Side-chain replacements in a nanobody against a Fusobacterium YopX family protein

The surface covered by this nanobody on its target, a YopX family protein from Fusobacterium, comprises an acidic loop and strand, a short helix, and a neighbouring patch of largely hydrophobic side chains. All structures and binding outcomes described here are computed predictions, and none comes from an experiment.

Target sequence: MKYRVWDKVKRRFADNIVLDKDGDLIEFYQGTSDWTYLTPGECVDRYLISMCSLCKDEREQYIYEGDLVRIDSERPLYTVTYEEGKFLLQNDENAVLHDLFEFYPFQLKKVGNIYQN

Starting nanobody sequence: QVQLQESGGGLVQAGGSLRLSCAASERLSSITKMGWFRQAPGREREFLAQINFSKNIIYYAESVKDRTTISRDNAKNTVYLEMNNLNADDTGIYFCAAYAASPFFNSEFYNYWGQGTQVTVSS

In silico complex, binder last:
Amino acid sequence: MKYRVWDKVKRRFADNIVLDKDGDLIEFYQGTSDWTYLTPGECVDRYLISMCSLCKDEREQYIYEGDLVRIDSERPLYTVTYEEGKFLLQNDENAVLHDLFEFYPFQLKKVGNIYQN
Amino acid sequence: QVQLQESGGGLVQAGGSLRLSCAASERLSSITKMGWFRQAPGREREFLAQINFSKNIIYYAESVKDRTTISRDNAKNTVYLEMNNLNADDTGIYFCAAYAASPFFNSEFYNYWGQGTQVTVSS
């Protein structure tokens, strides 16, 4: 399982936060073996989990939940969503949904994500 | 799929107590953790308490731990929040939340939320 953790307070992806099997977050302290479970309040209000699809775009970069992609170099932007084990491409202005896995990497261009704008 | 229904809200006198219920549509044994949150108008949502059934641990927010109890009734598939010595700062909408495991990994801390119940503390 591959994922990113977005820190809404620092506005960057965290590199010291690990997800356990129950959906709880563990914080590791750099340069030590120390760690602690974050409180439920910290988990709910500060961090967002971004799941990796294991699919890649045209530049061989992994596509994650929350990424913004174009299909076949066309103008519409799609948000990658993750629902019940499926990665979908959703356009903001309508209810158009594609299954991410229907596309080859050369058809997909990652252009940003919803966290960093 | 877990549906959560809060009840027990309403008008309470300052110095009094509240007891909220959260009925789950599933057995509690199939739920990993359940928690309570509240939100006052114009304020951020605030964590109050959680039971983690998988780890058998109860968490309380520091600000309320001395007057708050979270408990369960497995026969009724219900979790309760009791809070004593209420004051005006306790006014808000109280939400129940749950995390239930599925065949697929879920990226949210709580994947089910109730609609909330209003608690108003009068002076």
């Amino acid at each position: 399982m591959k994922y990113r953790v977005w820190d809404k307070v620092k506005r960057r992806f965290a590199d010291n936060i690990v997800l356990d099997k129950d959906g709880d977050l563990i914080e590791f302290y750099q340069g030590t073996s120390d760690w602690t479970y974050l409180t439920p309040g910290e988990c709910v209000d500060r961090y967002l989990i971004s799941m990796c699809s294991l699919c890649k775009d045209e530049r061989e970069q992994y596509i994650y939940e929350g990424d913004l992609v174009r299909i076949d170099s066309e103008r519409p932007l799609y948000t990658v969503t993750y629902e019940e084990g499926k990665f979908l491409l959703q356009n903001d202005e309508n209810a158009v949904l594609h299954d991410l896995f229907e596309f080859y990497p050369f058809q997909l261009k990652k252009v940003g994500n919803i966290y960093q704008n | 799929q877990v549906q959560l229904q809060e009840s027990g809200g309403g008008l309470v006198q300052a110095g009094g107590s509240l007891r909220l219920s959260c009925a789950a549509s599933e057995r509690l044994s199939s739920i990993t953790k359940m928690g309570w949150f509240r939100q006052a108008p114009g304020r951020e949502r605030e964590f109050l308490a959680q039971i983690n059934f998988s780890k058998n641990i109860i968490y309380y927010a520091e600000s309320v731990k001395d007057r708050t109890t979270i408990s369960r009734d497995n026969a009724k598939n219900t979790v309760y929040l009791e809070m004593n010595n209420l004051n005006a700062d306790d006014t808000g909408i109280y939400f129940c939340a749950a995390y239930a495991a599925s065949p697929f990994f879920n990226s949210e801390f709580y994947n089910y939320w109730g609609q909330g119940t209003q608690v108003t503390v009068s002076s």

Residues are numbered sequentially along each chain, without an antibody numbering scheme, and the binder's three complementarity-determining regions are called CDR1 to CDR3. Each variant is made from, and compared with, the best design so far, termed the parent.

1. Lys33His/Gln50Ile alters two residues of the starting binder. In CDR1, Lys33 forms a salt bridge with target Asp24 and a hydrogen bond to the Asp22 backbone, while Gln50 in CDR2 rests against target Pro40. There is reason to expect that the pair makes binding much weaker. No reliable bound arrangement emerges. Histidine, shorter and mostly uncharged, probably serves the acidic patch poorly, although Ile50 may also contribute.

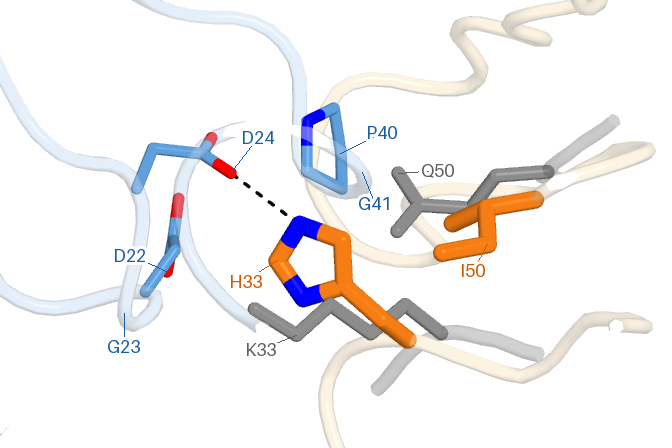
Lys33His/Gln50Ile near target Asp22, Asp24 and Pro40, with old side chains gray, new ones orange and target residues blue. These views use one predicted model apiece and draw its polar contacts as dashes; some don't hold up in repeat predictions, and the text doesn't count them.

2. Tyr59Asn/Tyr110His replaces two rings lying on the target helix, Tyr59 of CDR2 against Pro40 and Tyr110 of CDR3 against Val44. Predicted binding after these replacements is much weaker. The new side chains cannot be placed with confidence, but smaller, more polar groups plausibly cover this nonpolar surface less well.

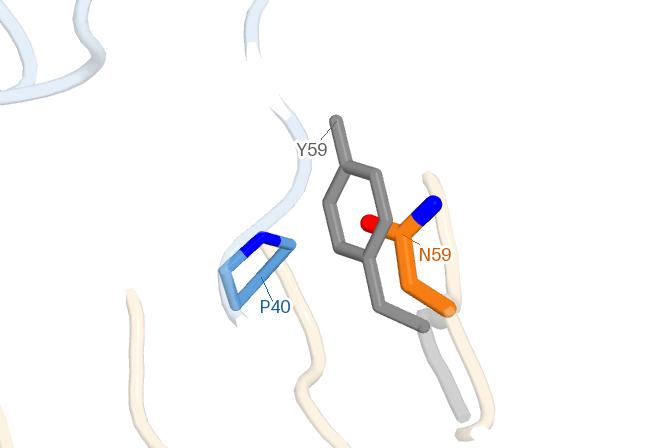
Tyr59Asn beside target Pro40.

3. Lys55Gly/Phe109His exchanges a CDR2 lysine that pairs with target Asp20, Asp22 and Asp24 and touches Tyr37, and a CDR3 phenylalanine that contacts target Gly23, Asp24, Cys43 and Val44. Modelled binding under this combination is severely impaired. With no dependable complex to inspect, lost charge pairing and poorer hydrophobic packing both remain possible causes.

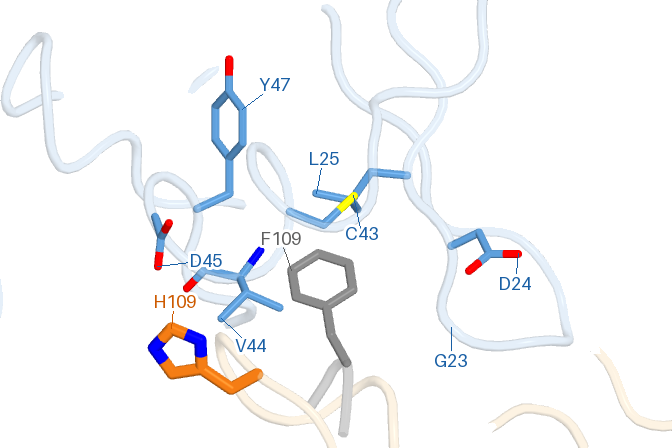
Phe109His, superimposed on the parent's pose, among target Gly23, Asp24, Cys43 and Val44.

4. Asn56Asp/Asn106Pro changes asparagines in CDR2 and CDR3, neither in sustained contact with the target. Following these replacements, the nanobody is predicted to bind more strongly, and this variant becomes the parent. Asp56 still lacks a steady partner, whereas Pro106 meets target Gly23, and binder Ser107 shifts from target Ile49 to Tyr82. Proline may restrain CDR3 in a suitable shape, though its effect is not separated from that of Asp56.

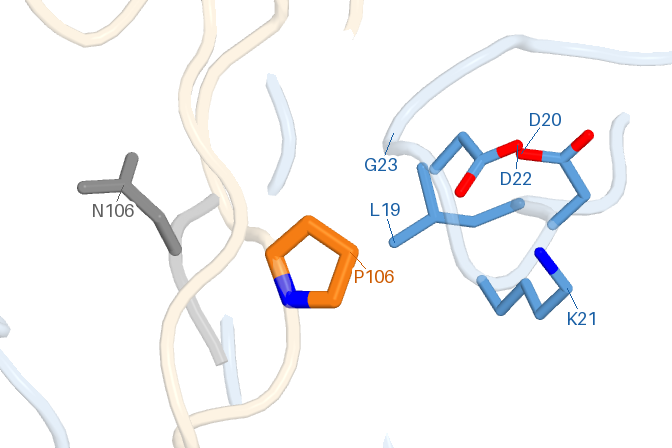
Asn106Pro alongside the target segment from Leu19 to Gly23.

5. Lys33Gln/Tyr99Arg involves the lysine bonded to target Asp24 and the Asp22 backbone, together with a CDR3 tyrosine lying against that same Asp22. There is reason to expect that this change makes binding far weaker. The complex is too uncertain to assign contacts. As in the first variant, the Lys33 charge is removed, and a new positive charge at position 99 apparently cannot stand in for the original pair of residues.

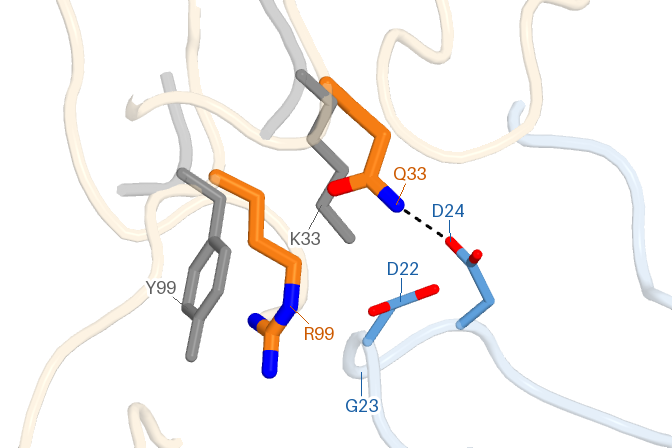
Lys33Gln/Tyr99Arg with target Asp22, Gly23 and Asp24.

6. Tyr59Met/Phe104Asn replaces the ring on target Pro40 and a CDR3 ring on target Glu84 and Gly85. Binding after the two replacements is computed to be weaker. Met59 retains Pro40 and adds target Thr39, but Asn104 only grazes target Tyr82, Glu84 and Gly85. The sparser packing at position 104 offers a likely explanation, without excluding a cost from methionine.

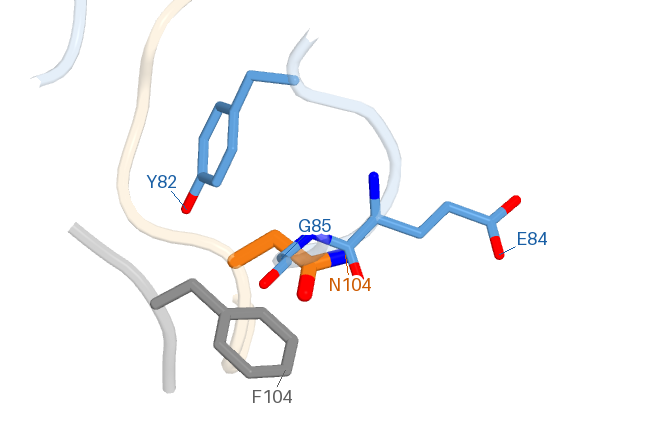
Phe104Asn near target Tyr82, Glu84 and Gly85.

7. Lys55Phe/Ser107Ile puts hydrophobic side chains in place of the lysine facing target Asp20, Asp22, Asp24 and Tyr37, and the CDR3 serine touching target Met51 and Tyr82. Binding under this pair is predicted to be greatly impaired. No trustworthy pose results. Phenylalanine cannot form salt bridges, and branched isoleucine may fit its site poorly, so either could be responsible.

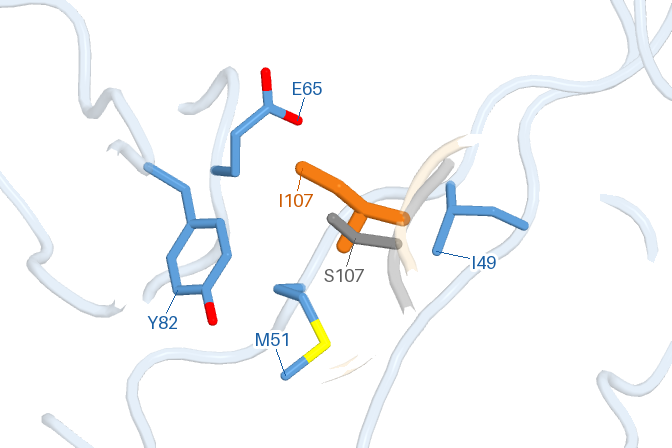
Ser107Ile among target Ile49, Met51, Glu65 and Tyr82.

8. Asn52Ser/Phe105Pro/Ser107Arg spans CDR2 and CDR3. In the parent, Asn52 hydrogen-bonds to target Asp24, Phe105 covers target Met1, Tyr3, Leu19 and Met51, and Ser107 touches target Met51 and Tyr82. Following the triple replacement, the nanobody is expected to bind more strongly, and all three are carried forward. Arg107 lies along target Ile49 and Tyr82 and forms a salt bridge with Glu65, while Pro105 keeps only Met1 and Ser52 has no stable contact. Binder Tyr59, Tyr99 and Pro106 gain target Thr39, Gly23 and Leu19, respectively. Arginine's long, charge-tipped chain seems suited to a hydrophobic patch bordered by an acid, although the benefit belongs to the set.

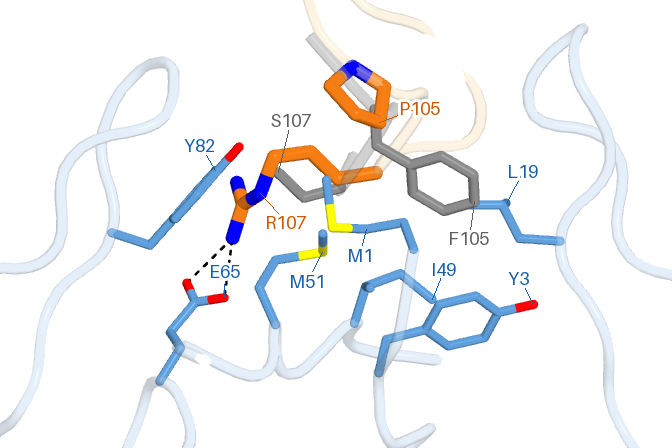
Ser107Arg and Phe105Pro with target Met1, Leu19, Ile49, Met51, Glu65 and Tyr82.

9. Tyr59Phe/Glu108Asp removes the hydroxyl from the ring on target Thr39 and Pro40, and shortens a CDR3 residue that just brushes target Gly23. There is reason to expect that these replacements make binding weaker. Phe59 holds only Pro40, and Asp108 remains peripheral. Binder Tyr99 loses target Gly23, Pro106 moves from target Leu19 to Gly23, and Arg107 adds target Met51. These mixed shifts do not clearly explain the decline.

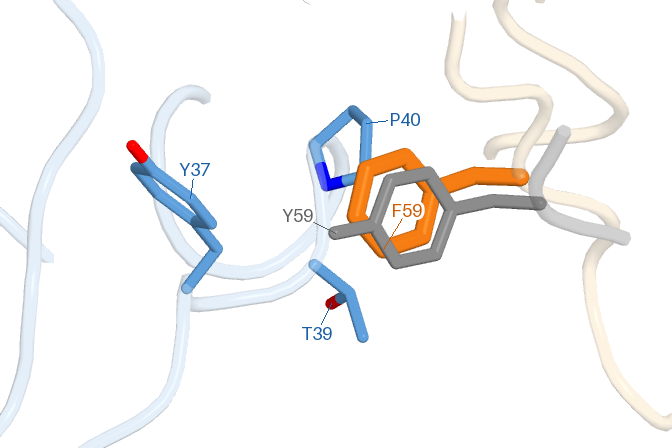
Tyr59Phe beside target Tyr37, Thr39 and Pro40.

10. Thr32Asn/Glu108Tyr changes a CDR1 threonine resting on target Asp22 and the glutamate that skims target Gly23. Modelled binding after this change is weaker. Asn32 keeps the Asp22 contact and adds a hydrogen bond, while Tyr108 scarcely reaches Gly23. The contacts leave the result unexplained, and show that an extra hydrogen bond need not signal a better design.

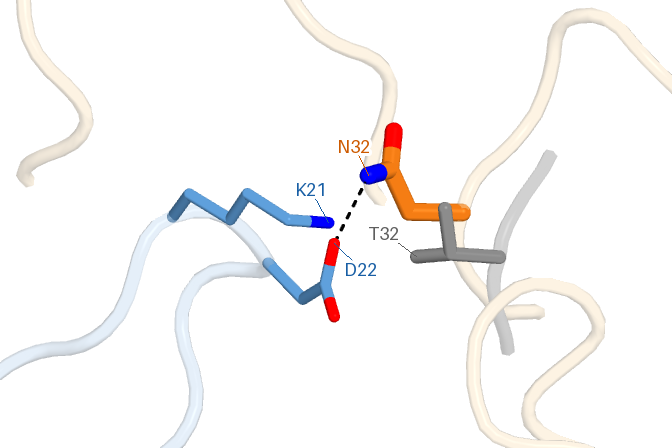
Thr32Asn next to target Lys21 and Asp22.

11. Arg107Tyr/Tyr110His replaces the arginine that contacts target Ile49 and Tyr82 and pairs with Glu65, along with the tyrosine on target Val44. Predicted binding under these replacements is strongly impaired. The binder's position is unresolved. Losing the salt bridge is a plausible cause, but Tyr110His also appears in the unfavourable second variant and may share the blame.

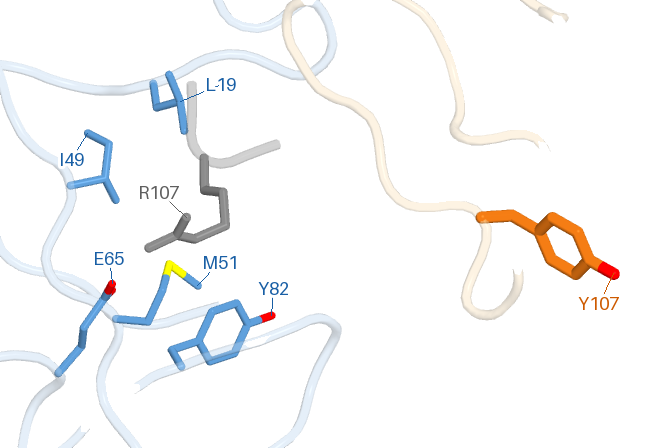
Arg107Tyr, overlaid on the parent's pose, near target Ile49, Glu65 and Tyr82.

12. Tyr59Phe/Ser102Tyr alters the ring on target Thr39 and Pro40 and a CDR3 serine with no persistent target contact. Following this pair, the nanobody is computed to bind more strongly, and the variant becomes the parent. Phe59 now spans target Tyr37 and Pro40, while Tyr102 finds no steady partner. Binder Thr32 takes over the hydrogen bond to the target Asp22 backbone from Lys33, which settles against target Gly23, and Gln50 bonds to target Asp24. Binder Phe104 and Pro106 release target Glu84 and Leu19, respectively. Since Tyr59Phe also occurs in the weaker ninth variant, its companion seems to matter, with Tyr102 perhaps acting through loop shape.

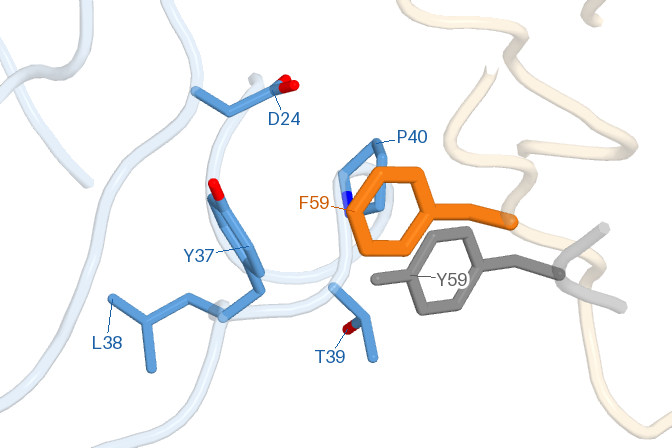
Tyr59Phe with target Asp24, Tyr37, Thr39 and Pro40.

13. Thr32Ile/Phe59Asp/Pro103Leu changes the threonine bonded to the target Asp22 backbone, the ring on target Tyr37 and Pro40, and a CDR3 proline marginally touching target Gly85. There is reason to expect that the combination makes binding weaker. Ile32 meets Asp22 without the hydrogen bond, and Asp59 and Leu103 only graze target Pro40 and Glu84, respectively. CDR3 gains contacts elsewhere, but binder Lys33, Gln50 and Ser52 each lose one along the acidic segment. A loosened polar network and reduced cover of Pro40 probably outweigh the gains.

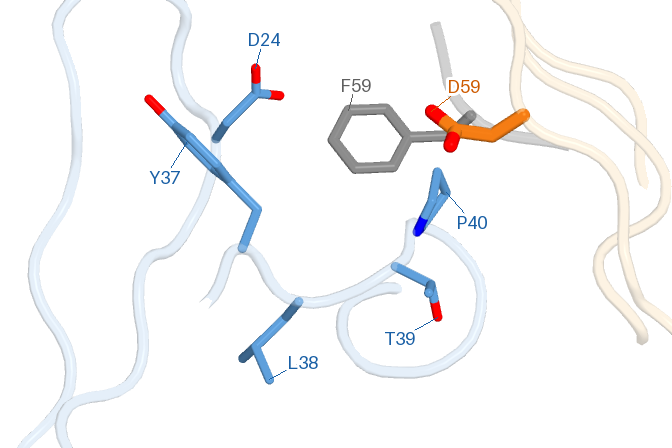
Phe59Asp near target Asp24, Tyr37 and Pro40.

14. Phe53Ile/Arg107Trp replaces a CDR2 ring that brushes target Asp22, and the arginine that in the present parent contacts target Leu48, pairs with Glu65, hydrogen-bonds to Tyr115 and joins Ile49 backbone to backbone. Binding after these replacements is predicted to be much weaker. Ile53 has no steady contact, and Trp107 lies on target Leu19 and Ile49 without the polar links. Binder Ser52 loses target Asp22 and Asp24, and Ser54 its bond to Asp22. Hydrophobic bulk appears a poor substitute for arginine, though Ile53 may also unsettle its neighbours.

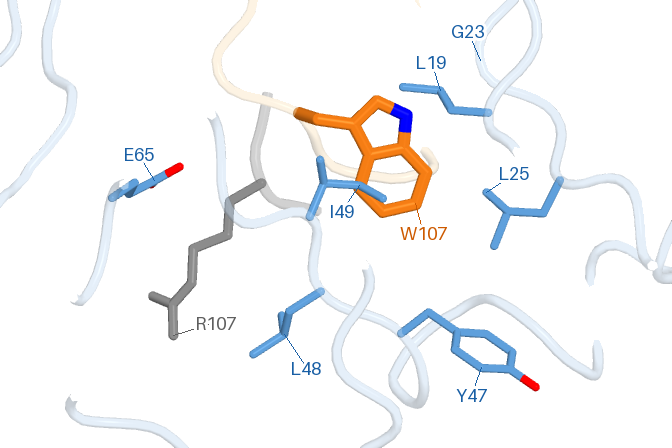
Arg107Trp among target Leu19, Leu48, Ile49 and Glu65.

15. Ala100Arg/Tyr102Ser/Arg107Ser changes two CDR3 residues lacking stable target contacts, plus the arginine engaged with target Leu48, Ile49, Glu65 and Tyr115. Computed binding under this set is severely impaired. Arg100 and Ser102 find no lasting partners, and Ser107 touches only target Tyr82. The contacts that binder Thr32, Lys33 and Gln50 acquired in the twelfth variant disappear, while some earlier ones return. The result suggests that arginine's value depends on its position, although the other two replacements may carry their own costs.

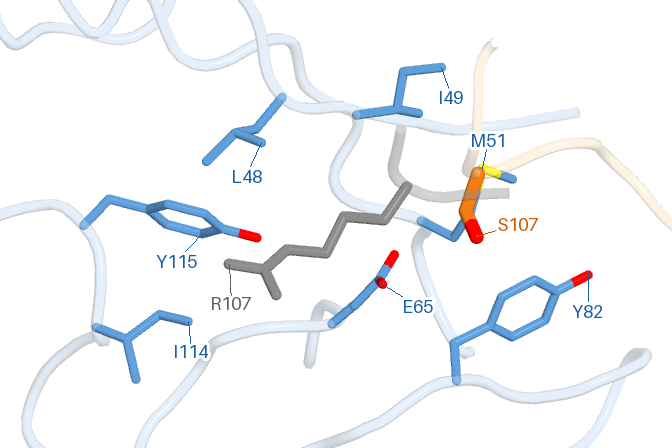
Arg107Ser with target Leu48, Ile49, Glu65, Tyr82 and Tyr115.

16. Tyr99Leu/Phe104Val makes two CDR3 aromatic residues aliphatic, the first lying on target Asp22 and Gly23 and the second on target Tyr82 and Gly85. Following this change, the nanobody is expected to bind far more weakly. Leu99 hardly reaches its partners, and Val104 retains only Tyr82. Binder Thr32, Lys33 and Ser52 also lose contacts with the acidic segment. Broad rings probably cover the exposed backbone around these glycines better than branched chains do.

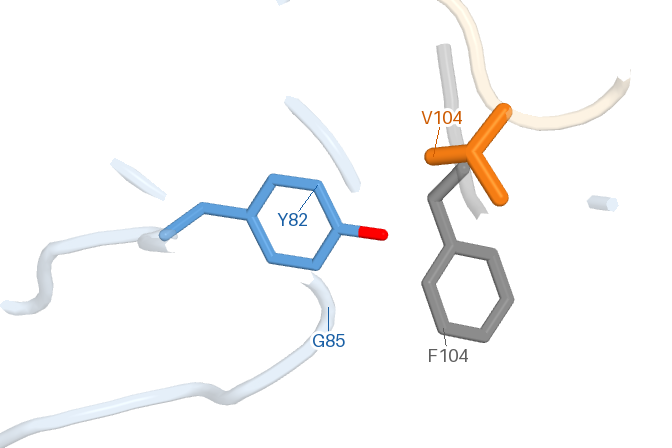
Tyr82 and Gly85 of the target beside the binder's Phe104Val.

The best design overall is the twelfth variant, which carries Asn52Ser/Asn56Asp/Tyr59Phe/Ser102Tyr/Phe105Pro/Asn106Pro/Ser107Arg. Its interface is modelled with confidence, and its predicted binding is much stronger than that of the starting nanobody.

Final nanobody sequence: QVQLQESGGGLVQAGGSLRLSCAASERLSSITKMGWFRQAPGREREFLAQISFSKDIIFYAESVKDRTTISRDNAKNTVYLEMNNLNADDTGIYFCAAYAAYPFPPREFYNYWGQGTQVTVSS

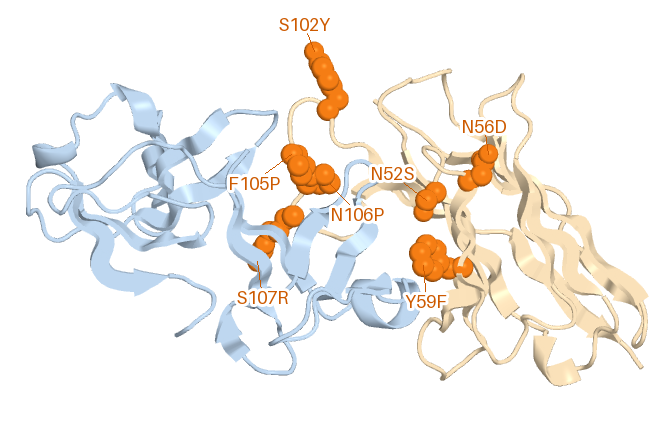
The whole final complex, with the target pale blue, the binder pale orange and side chains differing from the start as orange spheres.

At the target's acidic segment, Asp22 to Asp24, the predictions favour a lysine at binder position 33, hydrogen-bonding residues at 32, 50, 52 and 54, and a tyrosine at 99. Around target Pro40 and Val44 they favour aromatic cover from binder Phe59, Phe109 and Tyr110, supported by the unvaried framework residues Phe37, Phe47 and Trp113. Elsewhere in CDR3, the preferred combination has a ring at 104 against target Tyr82 and Gly85, prolines at 105 and 106, and an arginine at 107 that reaches target Glu65 and Tyr115.

The predictions disfavour variants that neutralise binder Lys33 or Arg107, or trade the rings at 59, 99, 104, 109 and 110 for smaller or more polar groups. Binder Lys55 is also safer retained, although it is not among the final contacts. Because every variant combines replacements, these preferences are inferences from groups of changes.